# Side-chain chemistry at the interface of a minibinder and a Eubacteriales protein domain

A site built largely from β-strands poses a mixed chemical problem: a binder has to cover nonpolar side chains while finding partners for the backbone groups and charges that it screens from water. The target here is the large polyvalent protein associated domain-containing protein from Eubacteriales, possibly just one domain of it, and the binder is a 79-residue minibinder.

Target sequence: MGFFEKMKKYNYNDVIEIYASCGHMCYTFSYNFDLNKSGDKWLFSCNCSVSDKEERVKFDNREITQEEAENVIKAAKESDLADKIKKHRPRPLSRVVFVCDETMYSSSLKFADGTNLNANCEVSENVKDLFYALAEKYGEEEDS

Starting binder sequence: GRRRRTMPALLPVPRPGTNAYEFQLVRLIIDEDGDDVVIDIFDYDTDSDVPLASVRARRLPDDYVEFEYRGARLILRLQ

Predicted complex (target, then binder):
Amino acid sequence: MGFFEKMKKYNYNDVIEIYASCGHMCYTFSYNFDLNKSGDKWLFSCNCSVSDKEERVKFDNREITQEEAENVIKAAKESDLADKIKKHRPRPLSRVVFVCDETMYSSSLKFADGTNLNANCEVSENVKDLFYALAEKYGEEEDS
Amino acid sequence: GRRRRTMPALLPVPRPGTNAYEFQLVRLIIDEDGDDVVIDIFDYDTDSDVPLASVRARRLPDDYVEFEYRGARLILRLQ
């Protein structure tokens, strides 16, 4: 097991979910981003800060294009996100005291074969920027 | 005497099916009567008079409070 685990390569074509969150209890800046595959569709959910005025964009399960989803997955692959998550130790929520002076991160990758990677690590700037671009694009369309 | 403060906060909550968490933006109303601290937690984006939770908090030095919310133990500095 250890030998094959060290040689494991992750197939990003099999990614079915990318999740990223960041926050600080005492500051108003935060983001929660979720991109998941539901059947043949890609659904994007977010709750994130867009300015220092505490303005937020929040919506759930908005369908985005295949190309948009593939761009996020490509950015995650280019940043080696799966291996970054694997290197970080997960912390059970019930065993952690959250203190307001600490910036906290959480990220997840889920694959179609059932592999589910979770850790308290930050996604790359490119992944974050793509998520924010999606939030801005589809947040402007929430006018109804 | 008694003191009432209102402040925003980002509270970590468990993300179902994972060891991860997400942040819930809330508005806190903190009622202090000496060492008796009660925190009413409201969703930030709604004008509801019904809190998501009402919790008793333990006062710590330097204007910190400790409380439990949805399974997480939180230490927050009051503003």
């Amino acid at each position: 097991m250890g030998f094959f685990e060290k040689m494991k390569k992750y197939n990003y074509n099999d990614v079915i979910e990318i999740y990223a969150s960041c926050g600080h209890m005492c500051y108003t800046f935060s983001y929660n981003f979720d991109l998941n595959k539901s059947g043949d569709k890609w659904l994007f959910s977010c709750n994130c800060s867009v300015s220092d005025k505490e303005e937020r964009v929040k919506f759930d399960n908005r369908e985005i294009t295949q190309e948009e989803a593939e761009n996020v997955i490509k950015a995650a692959k280019e940043s080696d996100l799966a291996d970054k998550i694997k290197k970080h130790r997960p912390r059970p929520l019930s065993r952690v005291v959250f203190v307001c002076d600490e910036t906290m991160y959480s990220s997840s990758l889920k694959f179609a074969d059932g592999t589910n990677l979770n850790a308290n690590c930050e996604v790359s700037e490119n992944v974050k920027d793509l998520f924010y671009a999606l939030a801005e694009k589809y947040g402007e369309e929430e006018d109804s | 005497g008694r003191r009432r403060r209102t402040m925003p906060a980002l509270l970590p909550v468990p993300r179902p099916g994972t060891n991860a968490y997400e942040f819930q933006l809330v508005r806190l109303i903190i009622d202090e009567d000496g060492d008796d601290v009660v925190i009413d937690i409201f969703d930030y984006d709604t004008d509801s008079d019904v809190p998501l939770a009402s919790v008793r908090a333990r006062r710590l030095p330097d204007d910190y409070v400790e409380f439990e919310y949805r399974g997480a133990r939180l230490i927050l500095r009051l503003q």

All structures and effects on binding described here come from computational prediction, with no laboratory measurement behind them.

In the starting model, binder strand 1 makes a backbone hydrogen bond with target M25, and the following loop reaches target E17 and D34. Strand 2 lies across target S21, C22 and G23, while strand 7 pairs with the target backbone at F98 and C100. Each variant adds one binder mutation to the running best, initially the starting design, and is compared with it.

## Strand 1 and the adjoining loop

Carrying G17K, the binder probably binds no differently from the running best. The loop glycine only grazes target N116, and the much longer lysine does the same. Elsewhere, binder L10, A20 and Y21 gain packing and binder L25 leaves target R56, with no apparent net effect. The mutation is not kept.

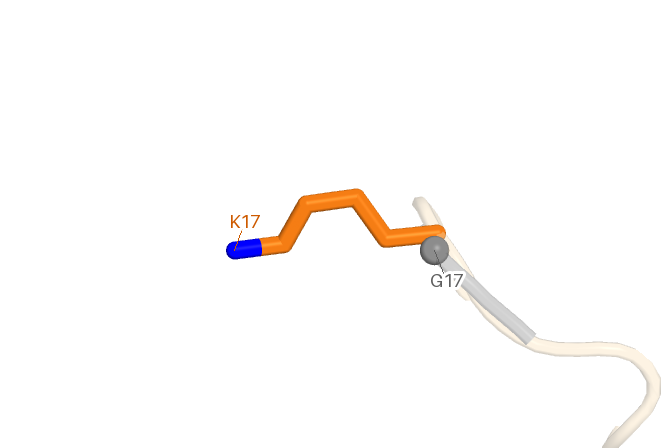
Close-up of G17K, with the old side chain in gray and the new one in orange; target residues, blue in close-ups, are too distant to be drawn here. The close-ups each come from a single predicted structure, whose polar contacts are dashed; a bond that most other predictions lack is treated as absent in the text.

When P12M is modeled, the complex is destabilized. The strand 1 proline rests against target M25 and F98, whereas the methionine variant cannot be placed reliably. A compact, rigid ring may suit this nonpolar patch better than a long, flexible chain, but there are no new contacts to test that inference against. P12 stays.

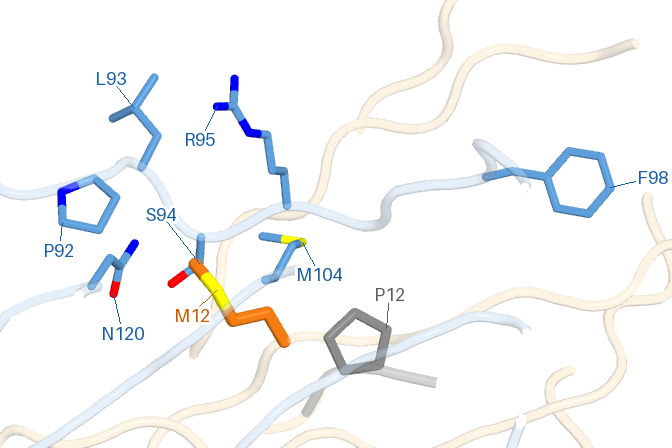
Close-up of P12M, with target residues including L93, F98, M104 and N120.

The V13W variant is predicted to bind the target about as well as the running best. Valine at this strand 1 position only brushes target L93, and tryptophan finds no lasting partner, so its extra nonpolar surface appears to go unused. Binder L10 and A20 gain packing while binder L25 loses target R56. The starting design remains the running best.

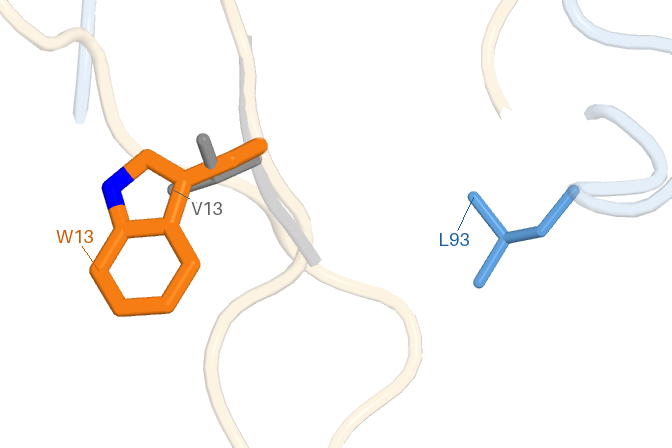
Close-up of V13W beside target L93.

## Strands 2 and 7 around target F98

Y21L is predicted to enhance affinity greatly. On strand 2, tyrosine lies against target F98, M104 and N120, hydrogen-bonds to the backbone of target Y105, and uses its own backbone to bond to target S21. Leucine keeps the F98 and S21 interactions, packs against target S106, and adds backbone hydrogen bonds to target Y19 and S106.

The smaller aliphatic side chain plausibly lets the main chain settle into better hydrogen-bonding geometry. This seems to outweigh the loss of the other tyrosine contacts and of the packing between binder T18 and target N118. Y21L is carried forward as the running best.

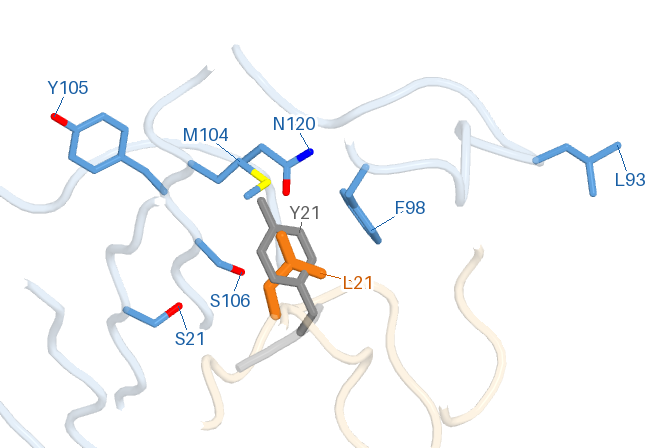
Close-up of Y21L, with target residues including S21, F98, M104, Y105 and S106.

With I75V, the binder is probably neither stronger nor weaker than the running best. Isoleucine on strand 7 touches target V97 and V99, and the shorter valine reaches only V99. Both keep the backbone hydrogen bonds with target F98 and C100, which suggests that strand pairing matters more here than the V97 contact. I75 is retained.

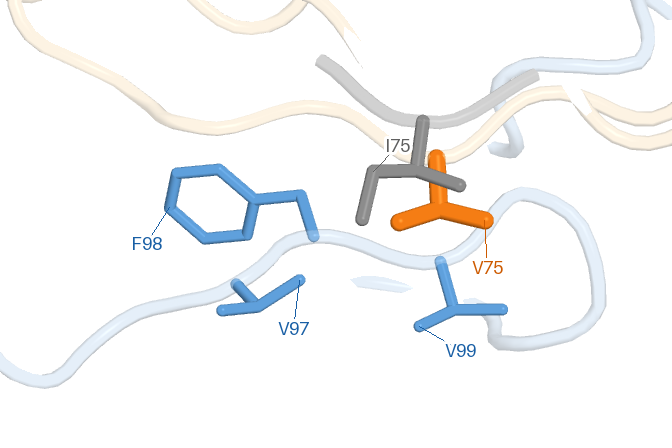
Close-up of I75V with target V97, F98 and V99.

Modeling I75M leaves the stability of the complex essentially unchanged. Methionine reproduces both the packing against target V97 and V99 and the backbone pairing. The position thus appears to accept nonpolar side chains of different lengths, with or without β-branching. The mutation is not adopted.

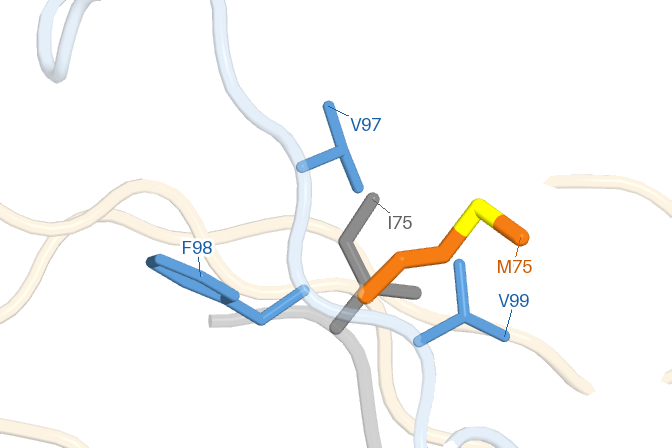
Close-up of I75M with target V97, F98 and V99.

## Charged positions in the loop and strand 3

The R15Y variant is expected to bind the target worse than the running best. The loop arginine forms salt bridges with target E17 and D34 and leans on target Y19. Tyrosine reaches the same residues, but offers the carboxylates neutral hydrogen bonds in place of a positive charge. Lost charge complementarity is the likely cost, and a new backbone hydrogen bond from binder N19 to target N118 does not make up for it. R15 stays.

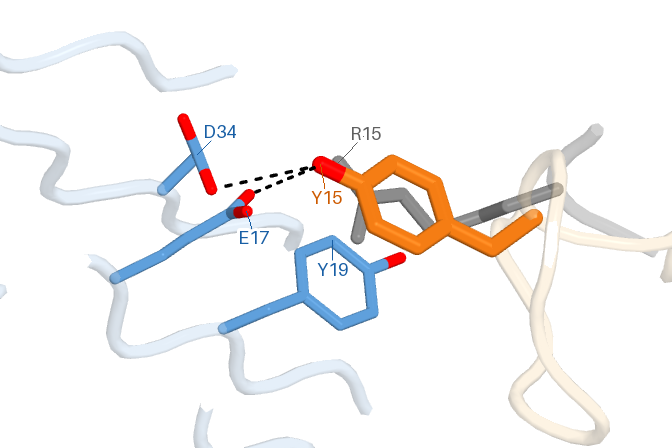
Close-up of R15Y with target E17, Y19 and D34.

D43M is computed to be an affinity-neutral change. Neither aspartate nor methionine at this strand 3 position holds a persistent contact with the target, which probably explains why exchanging a charge for a nonpolar chain matters so little. The running best is unchanged.

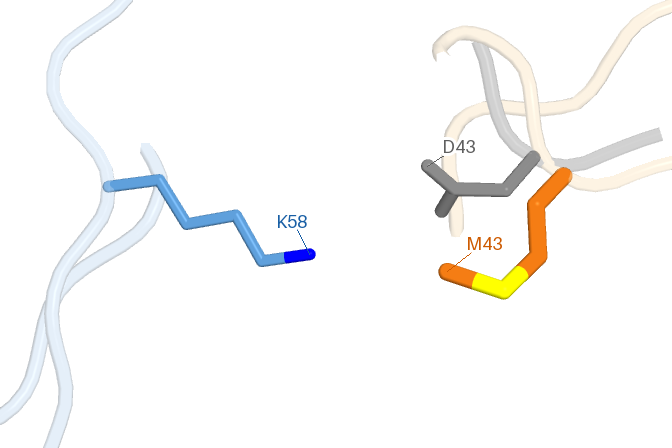
Close-up of D43M with target K58.

## The target loop around M25 and the neighborhood of C100

Carrying L10N, the design is probably a stronger binder than the running best. Leucine on strand 1 packs against target M25, T28 and S30. Asparagine preserves the M25 packing and the backbone hydrogen bond to that residue, and adds hydrogen bonds to target S30 and to the backbone of target Y27, T28 and F29. Binder L11 also comes to rest on M25.

A side-chain amide can both donate and accept hydrogen bonds, so it likely satisfies polar groups in this loop that leucine can only cover. L10N joins Y21L in the running best.

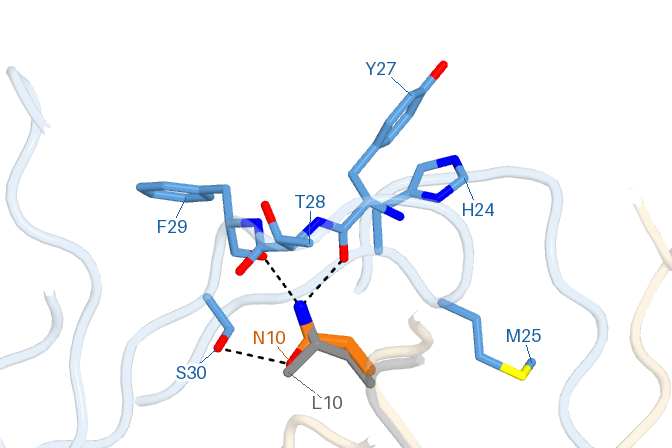
Close-up of L10N with target H24, M25, Y27, T28, F29 and S30.

When L76P is modeled, the complex is severely destabilized. Leucine on strand 7 contacts target C100, and the proline variant yields no trustworthy bound arrangement. Proline lacks an amide hydrogen and restricts the backbone, so it may distort the strand right beside binder I75, which pairs with the target. The mutation is discarded.

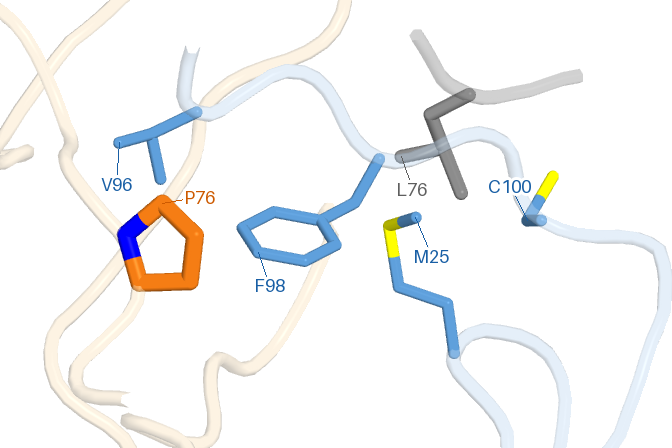
Close-up of L76P, with the variant laid onto the earlier design's pose, showing target M25, V96, F98 and C100.

The R77F variant is predicted to bind about as well as the running best. Further along strand 7, arginine and phenylalanine each make only glancing contact with target C100. Neither the charge nor the ring appears to have much to engage, and R77 is kept.

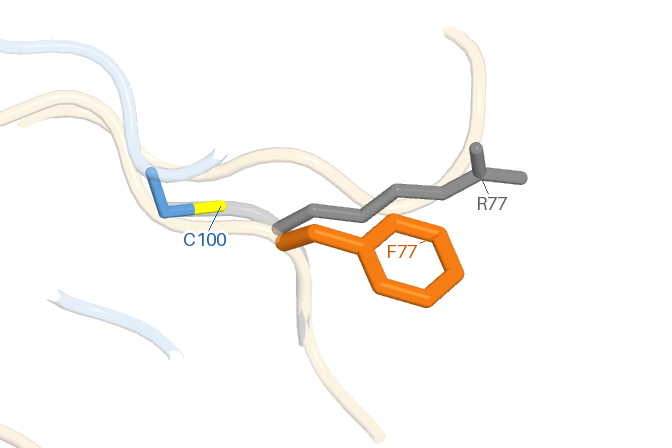
Close-up of R77F beside target C100.

## Side-chain packing on strands 2 and 7

F23S is a predicted affinity-reducing change. The phenylalanine on strand 2 covers target S21, C22, G23 and M104. Serine keeps the backbone hydrogen bond to target N32 but none of this packing, probably because it is too small to cover the surface around the target glycine.

The effect spreads to strand 1, where binder N10 and L11 lose their packing against target M25, and N10 exchanges a hydrogen bond to the backbone of target T28 for one to that of H24. F23 is retained.

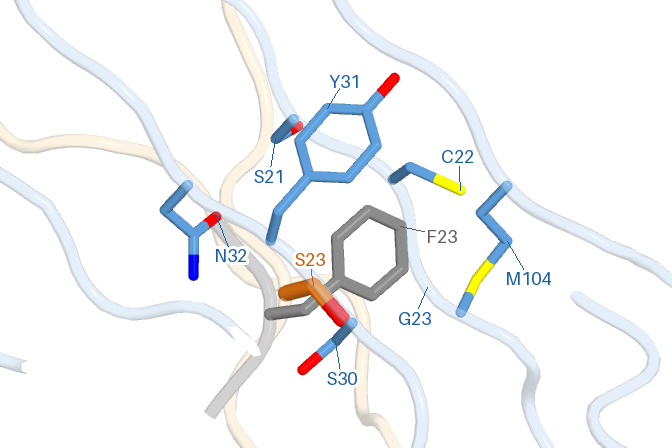
Close-up of F23S, with target residues including S21, C22, G23, N32 and M104.

With R73T, the binder is probably on a par with the running best. Arginine on strand 7 lies against target V97 and pairs its backbone with target F98, whereas threonine only skims target R95, V96 and V97. Binder F23 gains contact with target S30, and binder L11 loses target M25. The contacts do not readily explain why the lost backbone bond costs so little. The mutation is not carried forward.

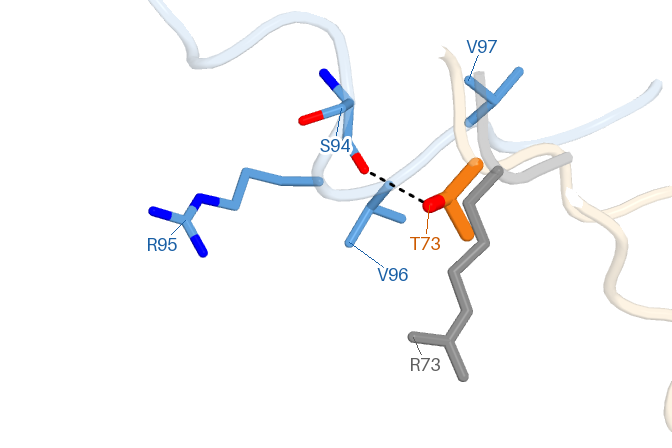
Close-up of R73T with target S94, R95, V96 and V97.

When L21M is modeled, the complex is about as stable as before. Methionine keeps the backbone hydrogen bonds to target Y19, S21 and S106 and the packing against F98 and S106. It also reaches target M104, and binder F23 picks up target S30, without evident benefit. Both aliphatic residues support backbone bonds that tyrosine does not, consistent with main-chain placement being what counts here. L21 stays.

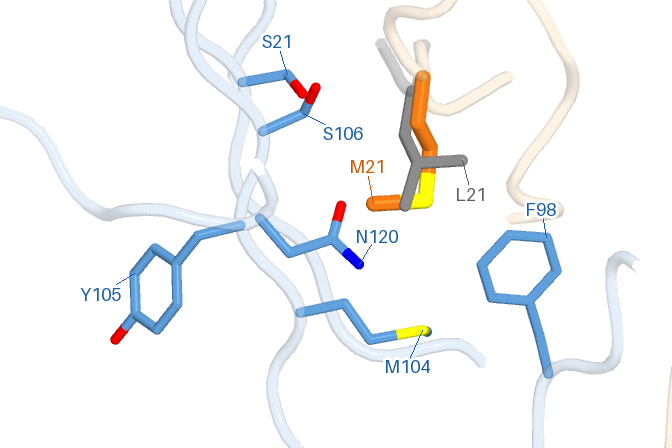
Close-up of L21M, with target residues including S21, F98, M104 and S106.

The F23M variant is expected to bind the target roughly as well as the running best. Methionine still covers target C22 and G23 and keeps the backbone bond to target N32, while trading S21 and M104 for S30. Binder L11 and L21 lose packing against target M25 and S106, respectively. Taken with the serine result, this suggests that position 23 needs nonpolar bulk, though not necessarily a ring. F23 remains.

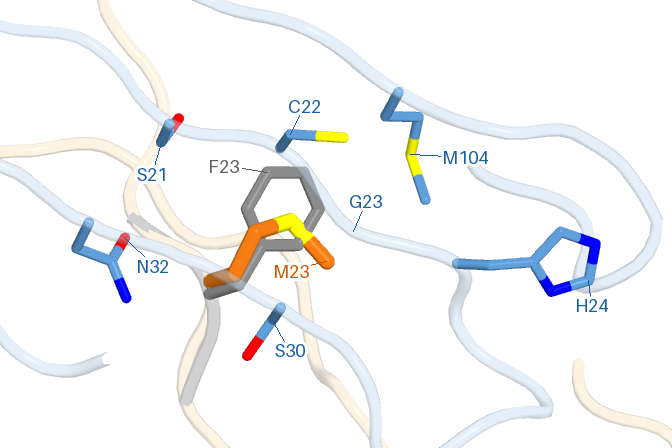
Close-up of F23M, with target residues including C22, G23, S30, N32 and M104.

## The surface around target T28 and R56

N10F is predicted to reduce affinity sharply. Phenylalanine keeps the backbone bond to target M25 and packs against target M25, Y27, F29, S30 and R56, but it cannot make the side-chain hydrogen bonds of asparagine. Binder P8 and L25 shift from target T28 to Y27, L25 leaves target R56, and binder D45 gains a salt bridge with target K58.

The ring probably leaves polar groups in the loop unsatisfied and crowds its neighbors. The order of asparagine, then leucine, then phenylalanine fits a site that prefers a small polar group to nonpolar bulk. N10 is kept.

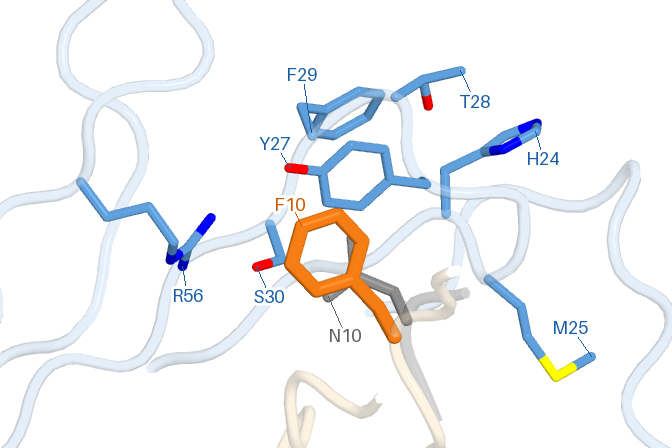
Close-up of N10F, with target residues including M25, Y27, T28, F29, S30 and R56.

Carrying L25E, the design is probably a weaker binder than the running best. Leucine on strand 2 sits against target T28 and R56. Glutamate stays on R56 and forms a salt bridge with it, but gives up T28, as do the packing of binder P8 and the hydrogen bond from binder N10. The ion pair may be too little to repay those losses and the cost of partly dehydrating a carboxylate. L25 stays.

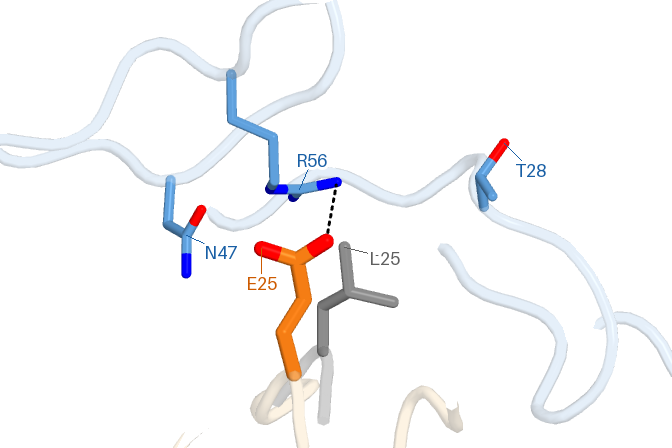
Close-up of L25E with target T28, N47 and R56.

## Positions near target C100 and K58

In the model, R77Y has no clear effect on the stability of the complex. Like arginine and phenylalanine at this strand 7 position, tyrosine scarcely reaches target C100, and its hydroxyl finds no target partner. The mutation is not kept.

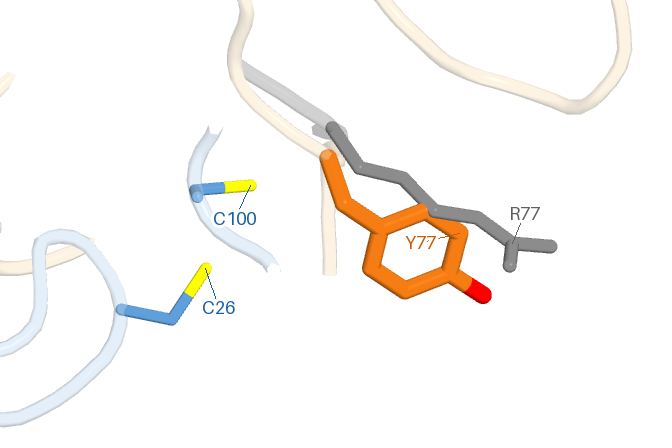
Close-up of R77Y with target C26 and C100.

The D43N variant is predicted to bind about as well as the running best. In that design the strand 3 aspartate makes marginal contact with target K58, while asparagine makes no consistent contact. Any attraction between the two charges therefore seems to contribute little, and D43 is retained.

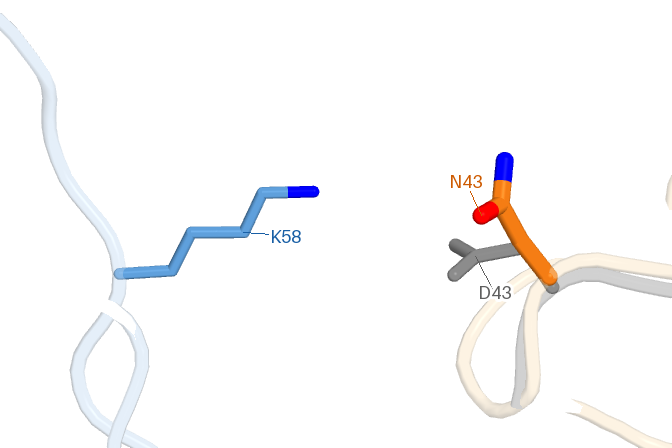
Close-up of D43N with target K58.

## The interface as a whole

The best design overall is L10N/Y21L. It is predicted to bind far better than the starting design, and its interface is modeled with confidence.

Final binder sequence: GRRRRTMPANLPVPRPGTNALEFQLVRLIIDEDGDDVVIDIFDYDTDSDVPLASVRARRLPDDYVEFEYRGARLILRLQ

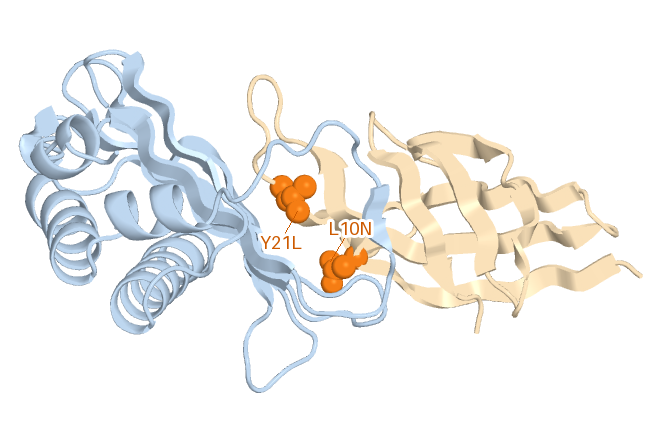
The whole final complex, with the target in pale blue, the binder in pale orange and the side chains changed by L10N/Y21L as orange spheres.

The predictions favor a binder that combines hydrogen bonds involving the main chain with nonpolar packing of suitable size. At binder position 10, they favor a small amide that can bond to the target backbone from Y27 to F29. At position 21, they favor leucine or methionine over tyrosine, keeping contact with target F98 while the backbone bonds to target Y19, S21 and S106. Position 23 calls for phenylalanine or methionine over target C22 and G23, position 15 for arginine facing target E17 and D34, and position 25 for leucine against target T28 and R56. Binder P12 is best left against target M25 and F98, and strand 7 paired with the target, with isoleucine, valine or methionine at position 75.

The predictions disfavor an aromatic ring at binder position 10, methionine at 12, loss of the charge at 15, a small polar residue at 23, a carboxylate at 25 and proline at 76. The mutations tried at positions 13, 17, 43 and 77, which hardly reach the target, leave predicted binding much the same, as does threonine at 73.